# Side-chain swaps in a minibinder against a DapH/DapD/GlmU-related protein

The target is a DapH/DapD/GlmU-related protein from Actinomycetes.

Target sequence: MRIEVDGRIGDDVLIANGVGIVGREDHDMAQVGISIRDSRWVGRFPDEMSHITVVGSDVWIGYAATVLSGVTIGDSSIIGAGAVVTRSIPSNSIAVGNPARVVGTRFDEVAFVEHWEALNSAGIVRMTA

Starting binder: QVPHKDLDRLPVLEIDGPFARVGEDSSGRKIITFYLANFPSDEELERKMIELKRRYGRNSVEYFLRRPRPQ

Backbone model:
């Protein structure tokens, strides 16, 4: 996997091979008259250009998925293989495709509550709402 | 949650060369910070993540900083 963001990863995350968690706006693309090679770079302008990326607890990111910076992947969510996550994903969600879209939940409400009661008892902590 | 700017201010449990720093937040939770620019490869980052997660436990929180600190 490749991680090229300022961010954090929660408890008990599975990240499959080929996954990239990468910058969305590492270079400023809107500078008229400036080539992309010479554009503003996030390393020089982090306060303006770096976007904090969060992967919640109990998340599974499937093989070869891409996660763009500045998103939050909610706790217990599943990202399908080869998906491209361009926007935040709610907790307890299954998201697939490019761009990734939520196609369902992992657990129903009762099961999700029971799931997290057990995980909290084992010392695993919710990271997202 | 620890703001990224405060990661270097946490009480220190371990300094792992230029690669990682292990601290504690105010609740005693282990905070593992990785300095991405100092890793020679993705493989070395993955190995260090496995090593430190095993040492500090499943409920340690991993943070990533893409800029190196001045050494």

All structures and effects here come from a structural model, so they are plausible predictions that no measurement has checked.

## Candidate 1: M49D/S60T/E62L

M49D/S60T/E62L is predicted to bind far more weakly than the starting binder, the initial reference. In the reference, binder M49 rests against target M1 and I3, binder E62 pairs backbones with target I9, and binder S60 grazes target D11. The candidate has no reliable placement. Putting a charge against nonpolar side chains is one plausible cause.

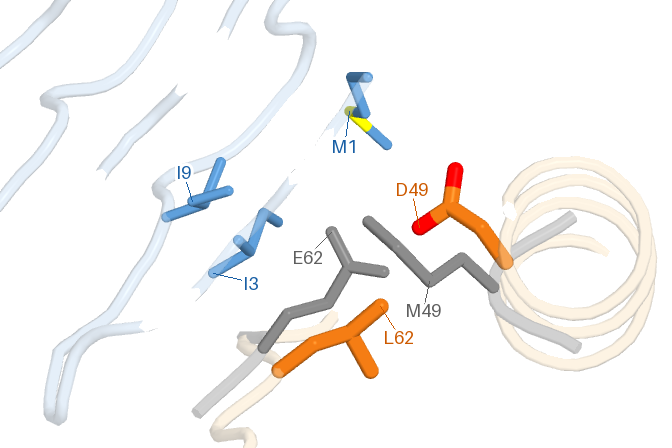
E62L and M49D overlaid on the earlier pose, with old side chains gray, new ones orange and target M1, I3 and I9 blue. Throughout, dashed lines are the polar contacts of just the one model drawn; the discussion ignores those that don't recur across predictions.

## Candidate 2: E46I/R58K/E62G

With E46I/R58K/E62G, the modelled interface deteriorates and its geometry becomes uncertain. Isoleucine cannot reproduce the hydrogen bond from binder E46 to the backbone of target M1. Lysine might not match binder R58 against target D12 and I124, and glycine may loosen the binder's fourth strand where it pairs with target I9.

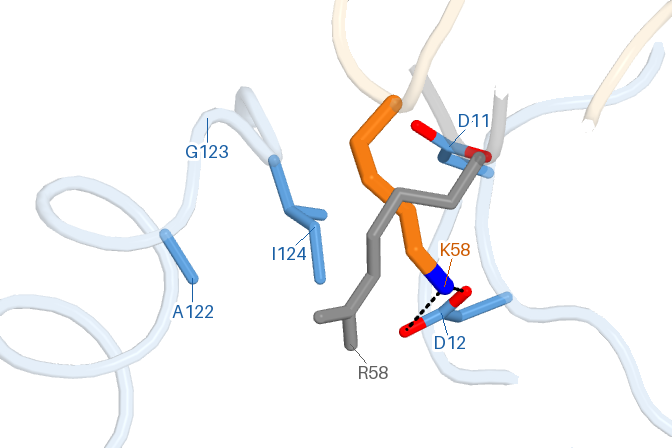
R58K beside target D11, D12 and I124.

## Candidate 3: A20V

A20V leaves predicted binding about the same and is not kept. Neither side chain at this site in the binder's second strand makes lasting contact with the target, which fits the lack of effect.

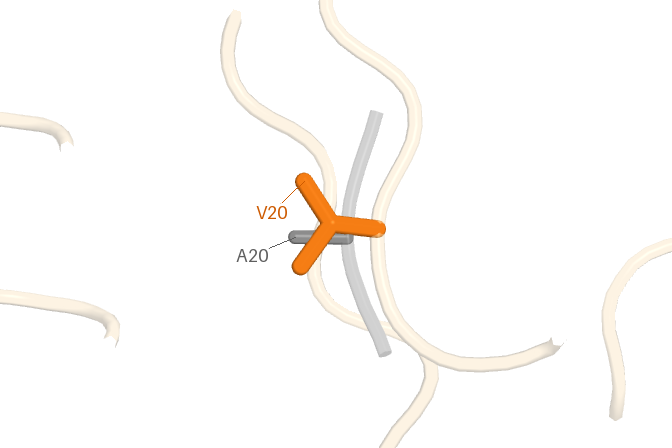
A20V, with no target residue near enough to draw.

## Candidate 4: H4L/L36Q/R67G

Weaker binding is predicted for H4L/L36Q/R67G. In the reference, binder H4 lies against target D6, G7 and I52 and hydrogen-bonds to the G7 backbone. Binder L36 meets target I3 and E4, and binder R67 meets target P46. The model cannot place the candidate with confidence, so which contacts survive is unknown.

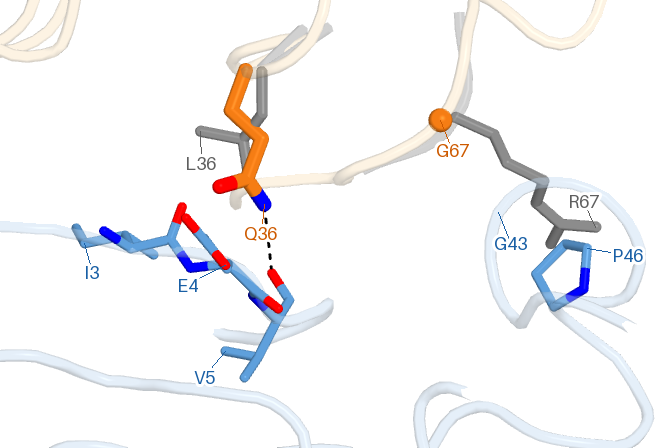
L36Q and R67G with target I3, E4 and P46.

## Candidate 5: Y63H/F64V/R67T

Y63H/F64V/R67T is predicted to bind more weakly, with no dependable pose. Each swap shrinks a packing side chain: binder Y63 against target R8, binder F64 against target I3 and I9, and binder R67 against target P46. Lost packing is a reasonable explanation, though the swaps cannot be separated.

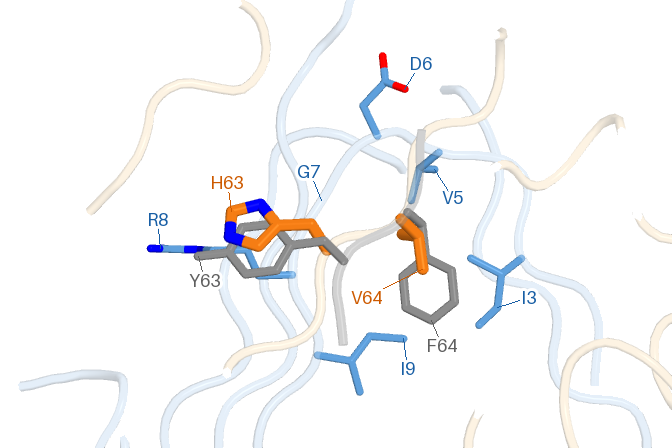
F64V and Y63H near target I3, R8 and I9.

## Candidate 6: H4R/L45F/Y63T

The modelled interface deteriorates sharply with H4R/L45F/Y63T, and no clear arrangement emerges. Arginine may fit poorly where binder H4 meets target G7 and I52, while threonine removes the ring that lies against target R8. Binder L45 only brushes target I3 in the reference, so the effect of enlarging it is hard to judge.

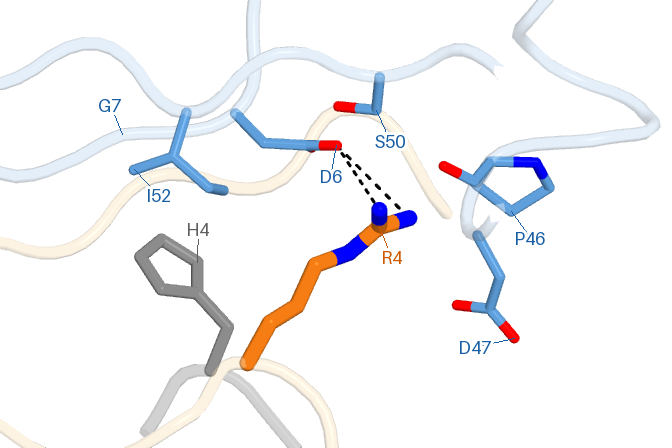
H4R among target D6, G7 and I52.

## Candidate 7: L65R

Predicted binding is essentially unchanged by L65R, and the reference stays. Binder L65 skims target D6, and the arginine only skims target V5 and D6. An opposite charge nearby does not guarantee a salt bridge.

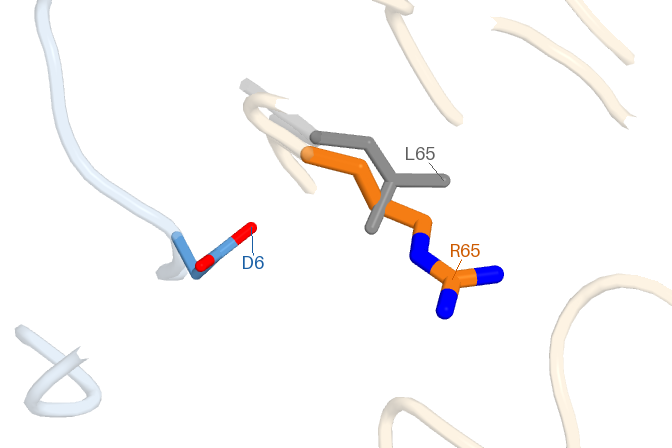
L65R next to target D6.

## Candidate 8: E62M

E62M is predicted to bind more tightly and becomes the reference. Methionine keeps the backbone hydrogen bond with target I9 and adds packing against it, suggesting that a flexible nonpolar chain suits this isoleucine better than a carboxylate does. Elsewhere, binder K53 gains a salt bridge with target D11, and binder N59 gains backbone hydrogen bonds to target D11 and G123. The leucine in candidate 1 comes with other swaps, so it is no clean test of nonpolar character here.

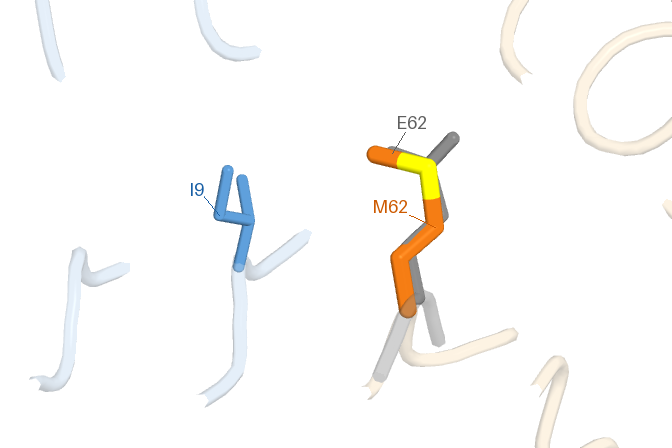
E62M alongside target I9.

## Candidate 9: H4F/D42S/S60T

With H4F/D42S/S60T, the modelled interface improves, and all three swaps carry forward. Binder F4 covers target D6, G7 and I52 without the histidine's hydrogen bond. Binder S42 stays against target R2 but gives up the salt bridge, and binder T60 lightly touches target G10 and D11. Binder L36 and M62 also lose packing on target I3 and I9, respectively. A more hydrophobic ring may suit target I52, but these contacts, mostly losses, do not explain the gain.

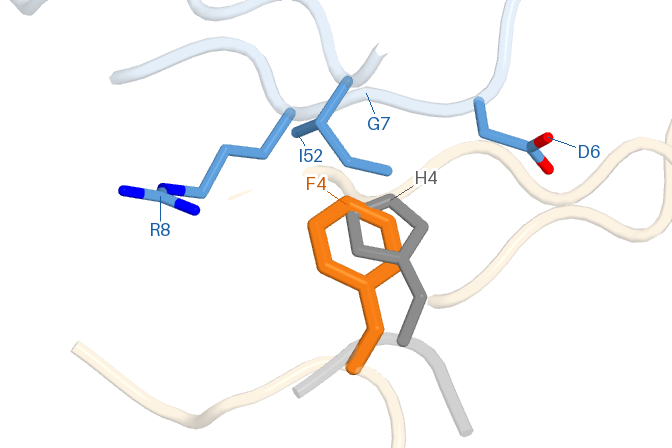
H4F with target D6, G7, R8 and I52.

## Candidate 10: K53L/R58M/F64V

Much weaker binding is predicted for K53L/R58M/F64V, whose position on the target is unresolved. The swaps remove the charges that pair binder K53 with target D11 and binder R58 with target D12, along with the ring against target I3 and I9. Both electrostatics and packing probably suffer.

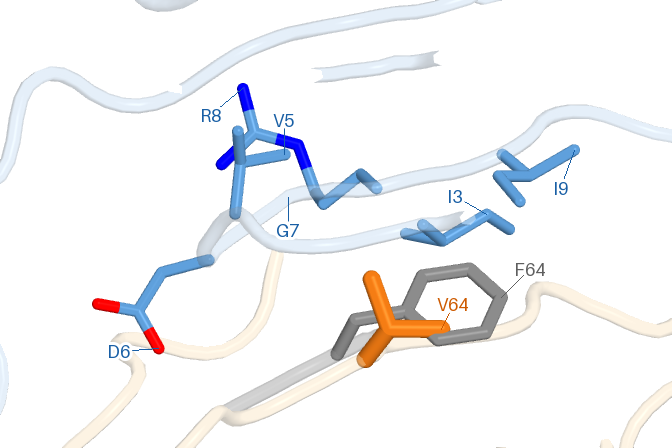
F64V beside target I3, V5 and I9.

## Candidate 11: E46K/K53V/R58K

E46K/K53V/R58K is predicted to bind more weakly. Binder K46 still rests on target M1, and binder K58 retains the salt bridge with target D12 and contact with target I124. Binder V53, however, loses the bridge to target D11 and has no stable contact left. That loss is the likeliest cause, and new contacts from binder R29 to the target V125 backbone and from binder M62 to target I9 do not rescue the candidate.

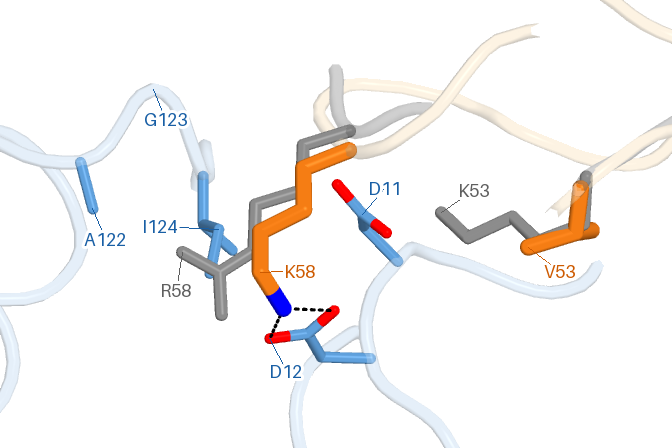
R58K and K53V near target D11, D12 and I124.

## Candidate 12: R29Y/N59R/L65R

Tighter binding is predicted for R29Y/N59R/L65R, which becomes the reference. Binder Y29 keeps the packing against target V125 and adds a hydrogen bond to its backbone. Binder R59 preserves the backbone bond to target D11 and now lies against target G123 as well as hydrogen-bonding to it. Binder M62 regains its packing with target I9. Binder R65 still hardly reaches target D6, and that swap is neutral in candidate 7, so the gain probably comes from one or both of the others.

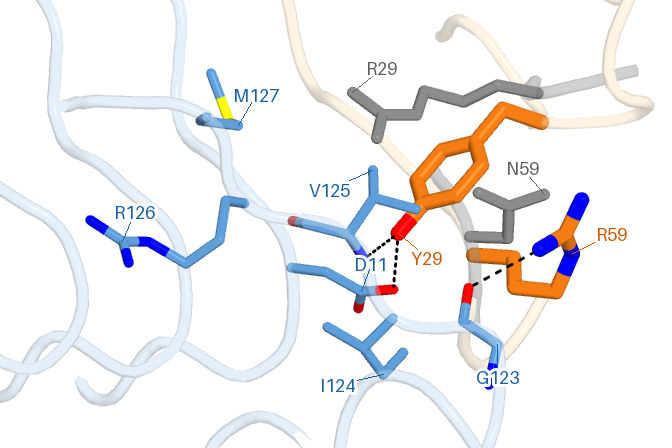
N59R and R29Y with target D11, G123 and V125.

## Candidate 13: Q1R/L36I/R59A

Q1R/L36I/R59A makes the modelled interface deteriorate greatly. Binder Q1 hydrogen-bonds to target R8 and the target M127 backbone, whereas arginine presses its own positive charge toward that of R8. Binder I36 retains only glancing contact around target E4, and binder A59 lets go of target G123 while keeping the backbone bond to target D11. Repulsion and lost contacts may both contribute.

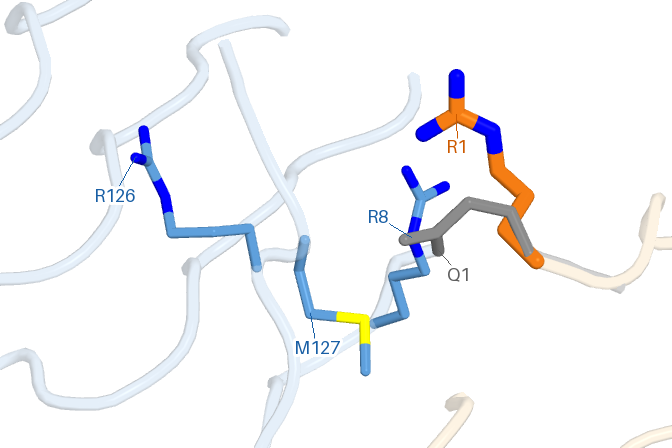
Q1R beside target R8, R126 and M127.

## Candidate 14: Y29W

Y29W is predicted to bind far more weakly. Tryptophan still leans on target V125 but makes no hydrogen bond to its backbone. Binder R59 and T60 lose hydrogen bonds to target G123 and D11, respectively, and binder M62 loses packing with target I9. This single swap suggests that the tyrosine's hydroxyl, its smaller ring, or both help seat the surrounding interface.

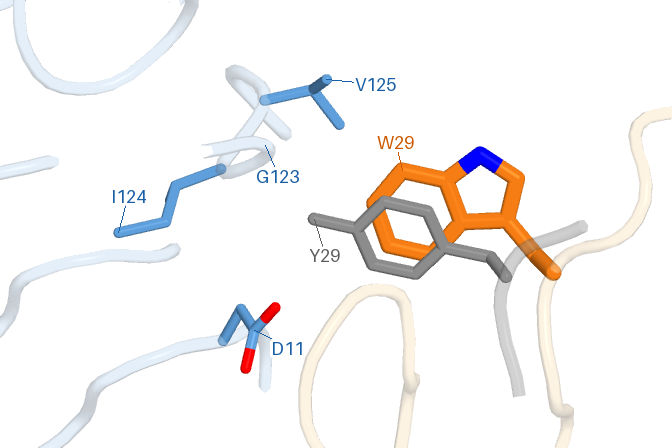
Y29W near target D11, G123 and V125.

## Candidate 15: S42Y/Y63T/F64Q

The modelled interface deteriorates severely with S42Y/Y63T/F64Q, leaving no trustworthy pose. Binder S42 is only marginally in contact with target M1 and R2 in the reference. The likelier trouble is in the binder's fourth strand, which loses the aromatic ring against target R8 and the one against target I3 and I9.

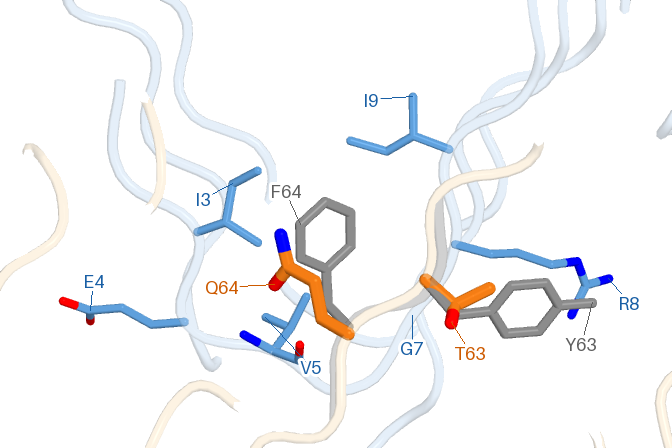
F64Q and Y63T overlaid on the earlier pose, with target I3, R8 and I9.

## Candidate 16: E46D/M49K/F64M

E46D/M49K/F64M is predicted to bind much more weakly, and the binder shifts on the target. Binder D46 and K49 leave target M1, with the lysine moving to target I9. Binder M64 keeps the backbone bond to target G7 and packing with target I9, but it and binder K49 both lose target I3. Binder Q1 and Y29 lose their hydrogen bonds too. A poorer grip on the target's N-terminal segment may underlie the shift.

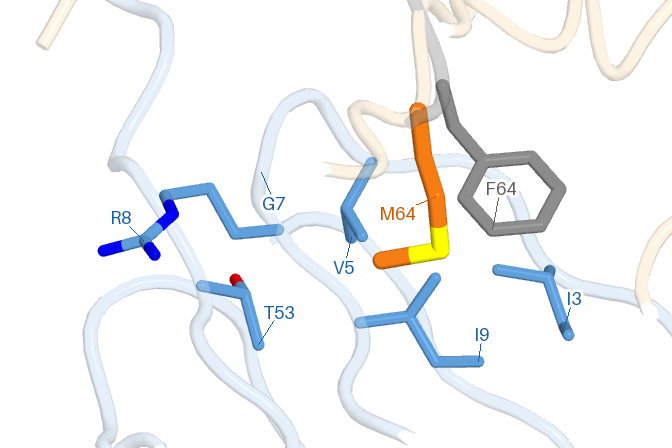
F64M among target I3, G7 and I9.

## Candidate 17: Y29F/V61F/F64W

For Y29F/V61F/F64W, predicted binding is far weaker. Binder F29 lacks the hydroxyl that bonds to the target V125 backbone, and binder F61 exchanges target R8 for V125 while staying on M127. Binder W64 reaches further, adding packing with target V5, G7, I21 and V55, but binder E46 loses its bond to target M1 and binder M49 leaves target I3. The larger rings may displace their neighbours, although the missing hydroxyl could matter too.

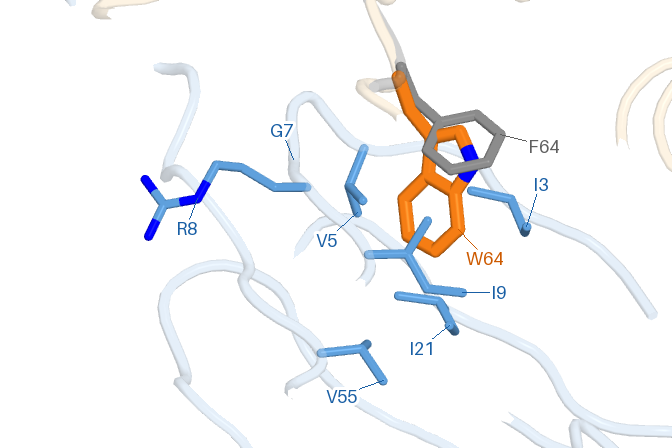
F64W with target I3, V5, I9, I21 and V55.

## Candidate 18: F64N

F64N alone makes the modelled interface deteriorate steeply. Asparagine preserves the backbone hydrogen bond with target G7 and still meets target I3, but it no longer packs against target I9. Backbone pairing therefore seems insufficient, with a small polar amide a poor substitute for a ring that spans both isoleucines.

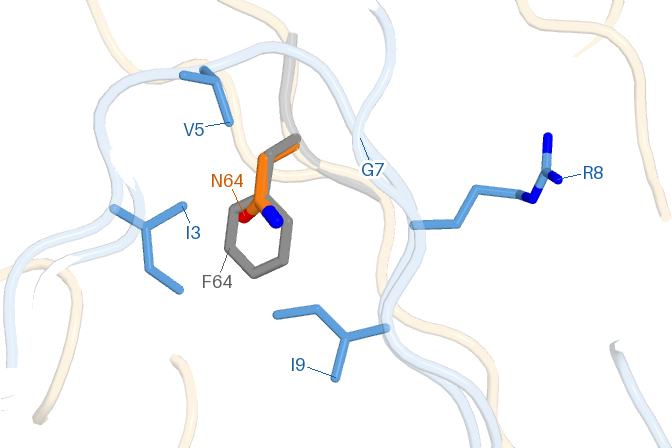
F64N beside target I3, G7 and I9.

## Candidate 19: Q1V/R58K/R59N

Q1V/R58K/R59N is predicted to bind more weakly. Binder V1 touches target R8 without the glutamine's hydrogen bonds. Binder K58 loses target D12 and I124, although the same lysine holds both in candidate 11. Binder N59 keeps its hydrogen bonds but not the packing with target G123, and binder T60 loses its bond to target D11. These losses appear to outweigh the new contacts of binder Y29 with target G123 and M127.

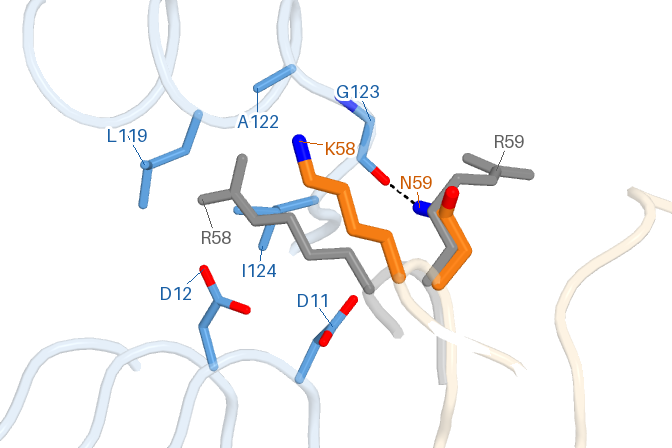
R59N and R58K near target D11, D12, G123 and I124.

## The final design

Candidate 12 is the best overall, carrying H4F/R29Y/D42S/N59R/S60T/E62M/L65R. It is predicted to bind far more tightly than the starting binder, and its interface is modelled with confidence.

Final binder: QVPFKDLDRLPVLEIDGPFARVGEDSSGYKIITFYLANFPSSEELERKMIELKRRYGRRTVMYFRRRPRPQ

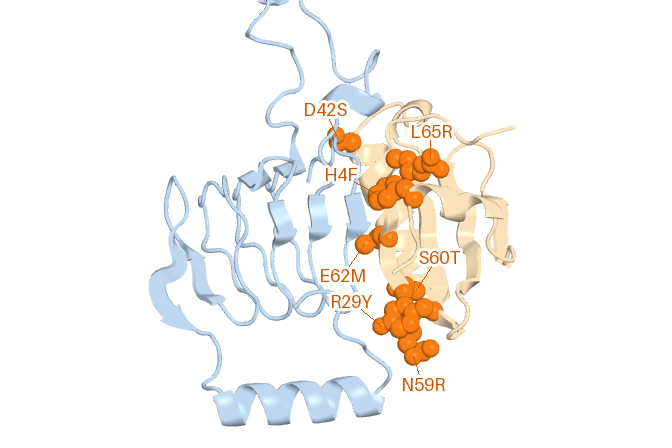
The final complex, with the target pale blue, the binder pale orange and side chains that differ from the start as orange spheres.

## What this target wants from a binder

The predictions favor a binder strand that pairs with the backbone of target G7 and I9 and covers the adjoining nonpolar side chains. Single swaps support methionine at binder position 62, against target I9, and phenylalanine at 64, against target I3 and I9. They also favor tyrosine over tryptophan at binder position 29, where it both packs and hydrogen-bonds at target V125.

The other preferences rest on combined swaps and are less certain. On the binder, K53 and R58 supply positive charges for target D11 and D12, R59 lies against target G123, and neutral, polar Q1 joins V61 and aromatic Y63 around target R8. Binder F4 offers a ring to target G7 and I52, while binder E46 and M49 hold the target's N-terminus with a hydrogen bond and nonpolar packing. Binder R66 and R67 form salt bridges with target D26 and D47, though R66 is never varied.

The predictions disfavor a small polar residue at binder position 64 and, more tentatively, any other replacement tried there, a charge at 49, a positive charge beside target R8, and loss of the basic partners of target D11 and D12. Extra bulk is no dependable route to tighter predicted binding, since a larger ring can touch more of the target while neighbouring contacts fall away.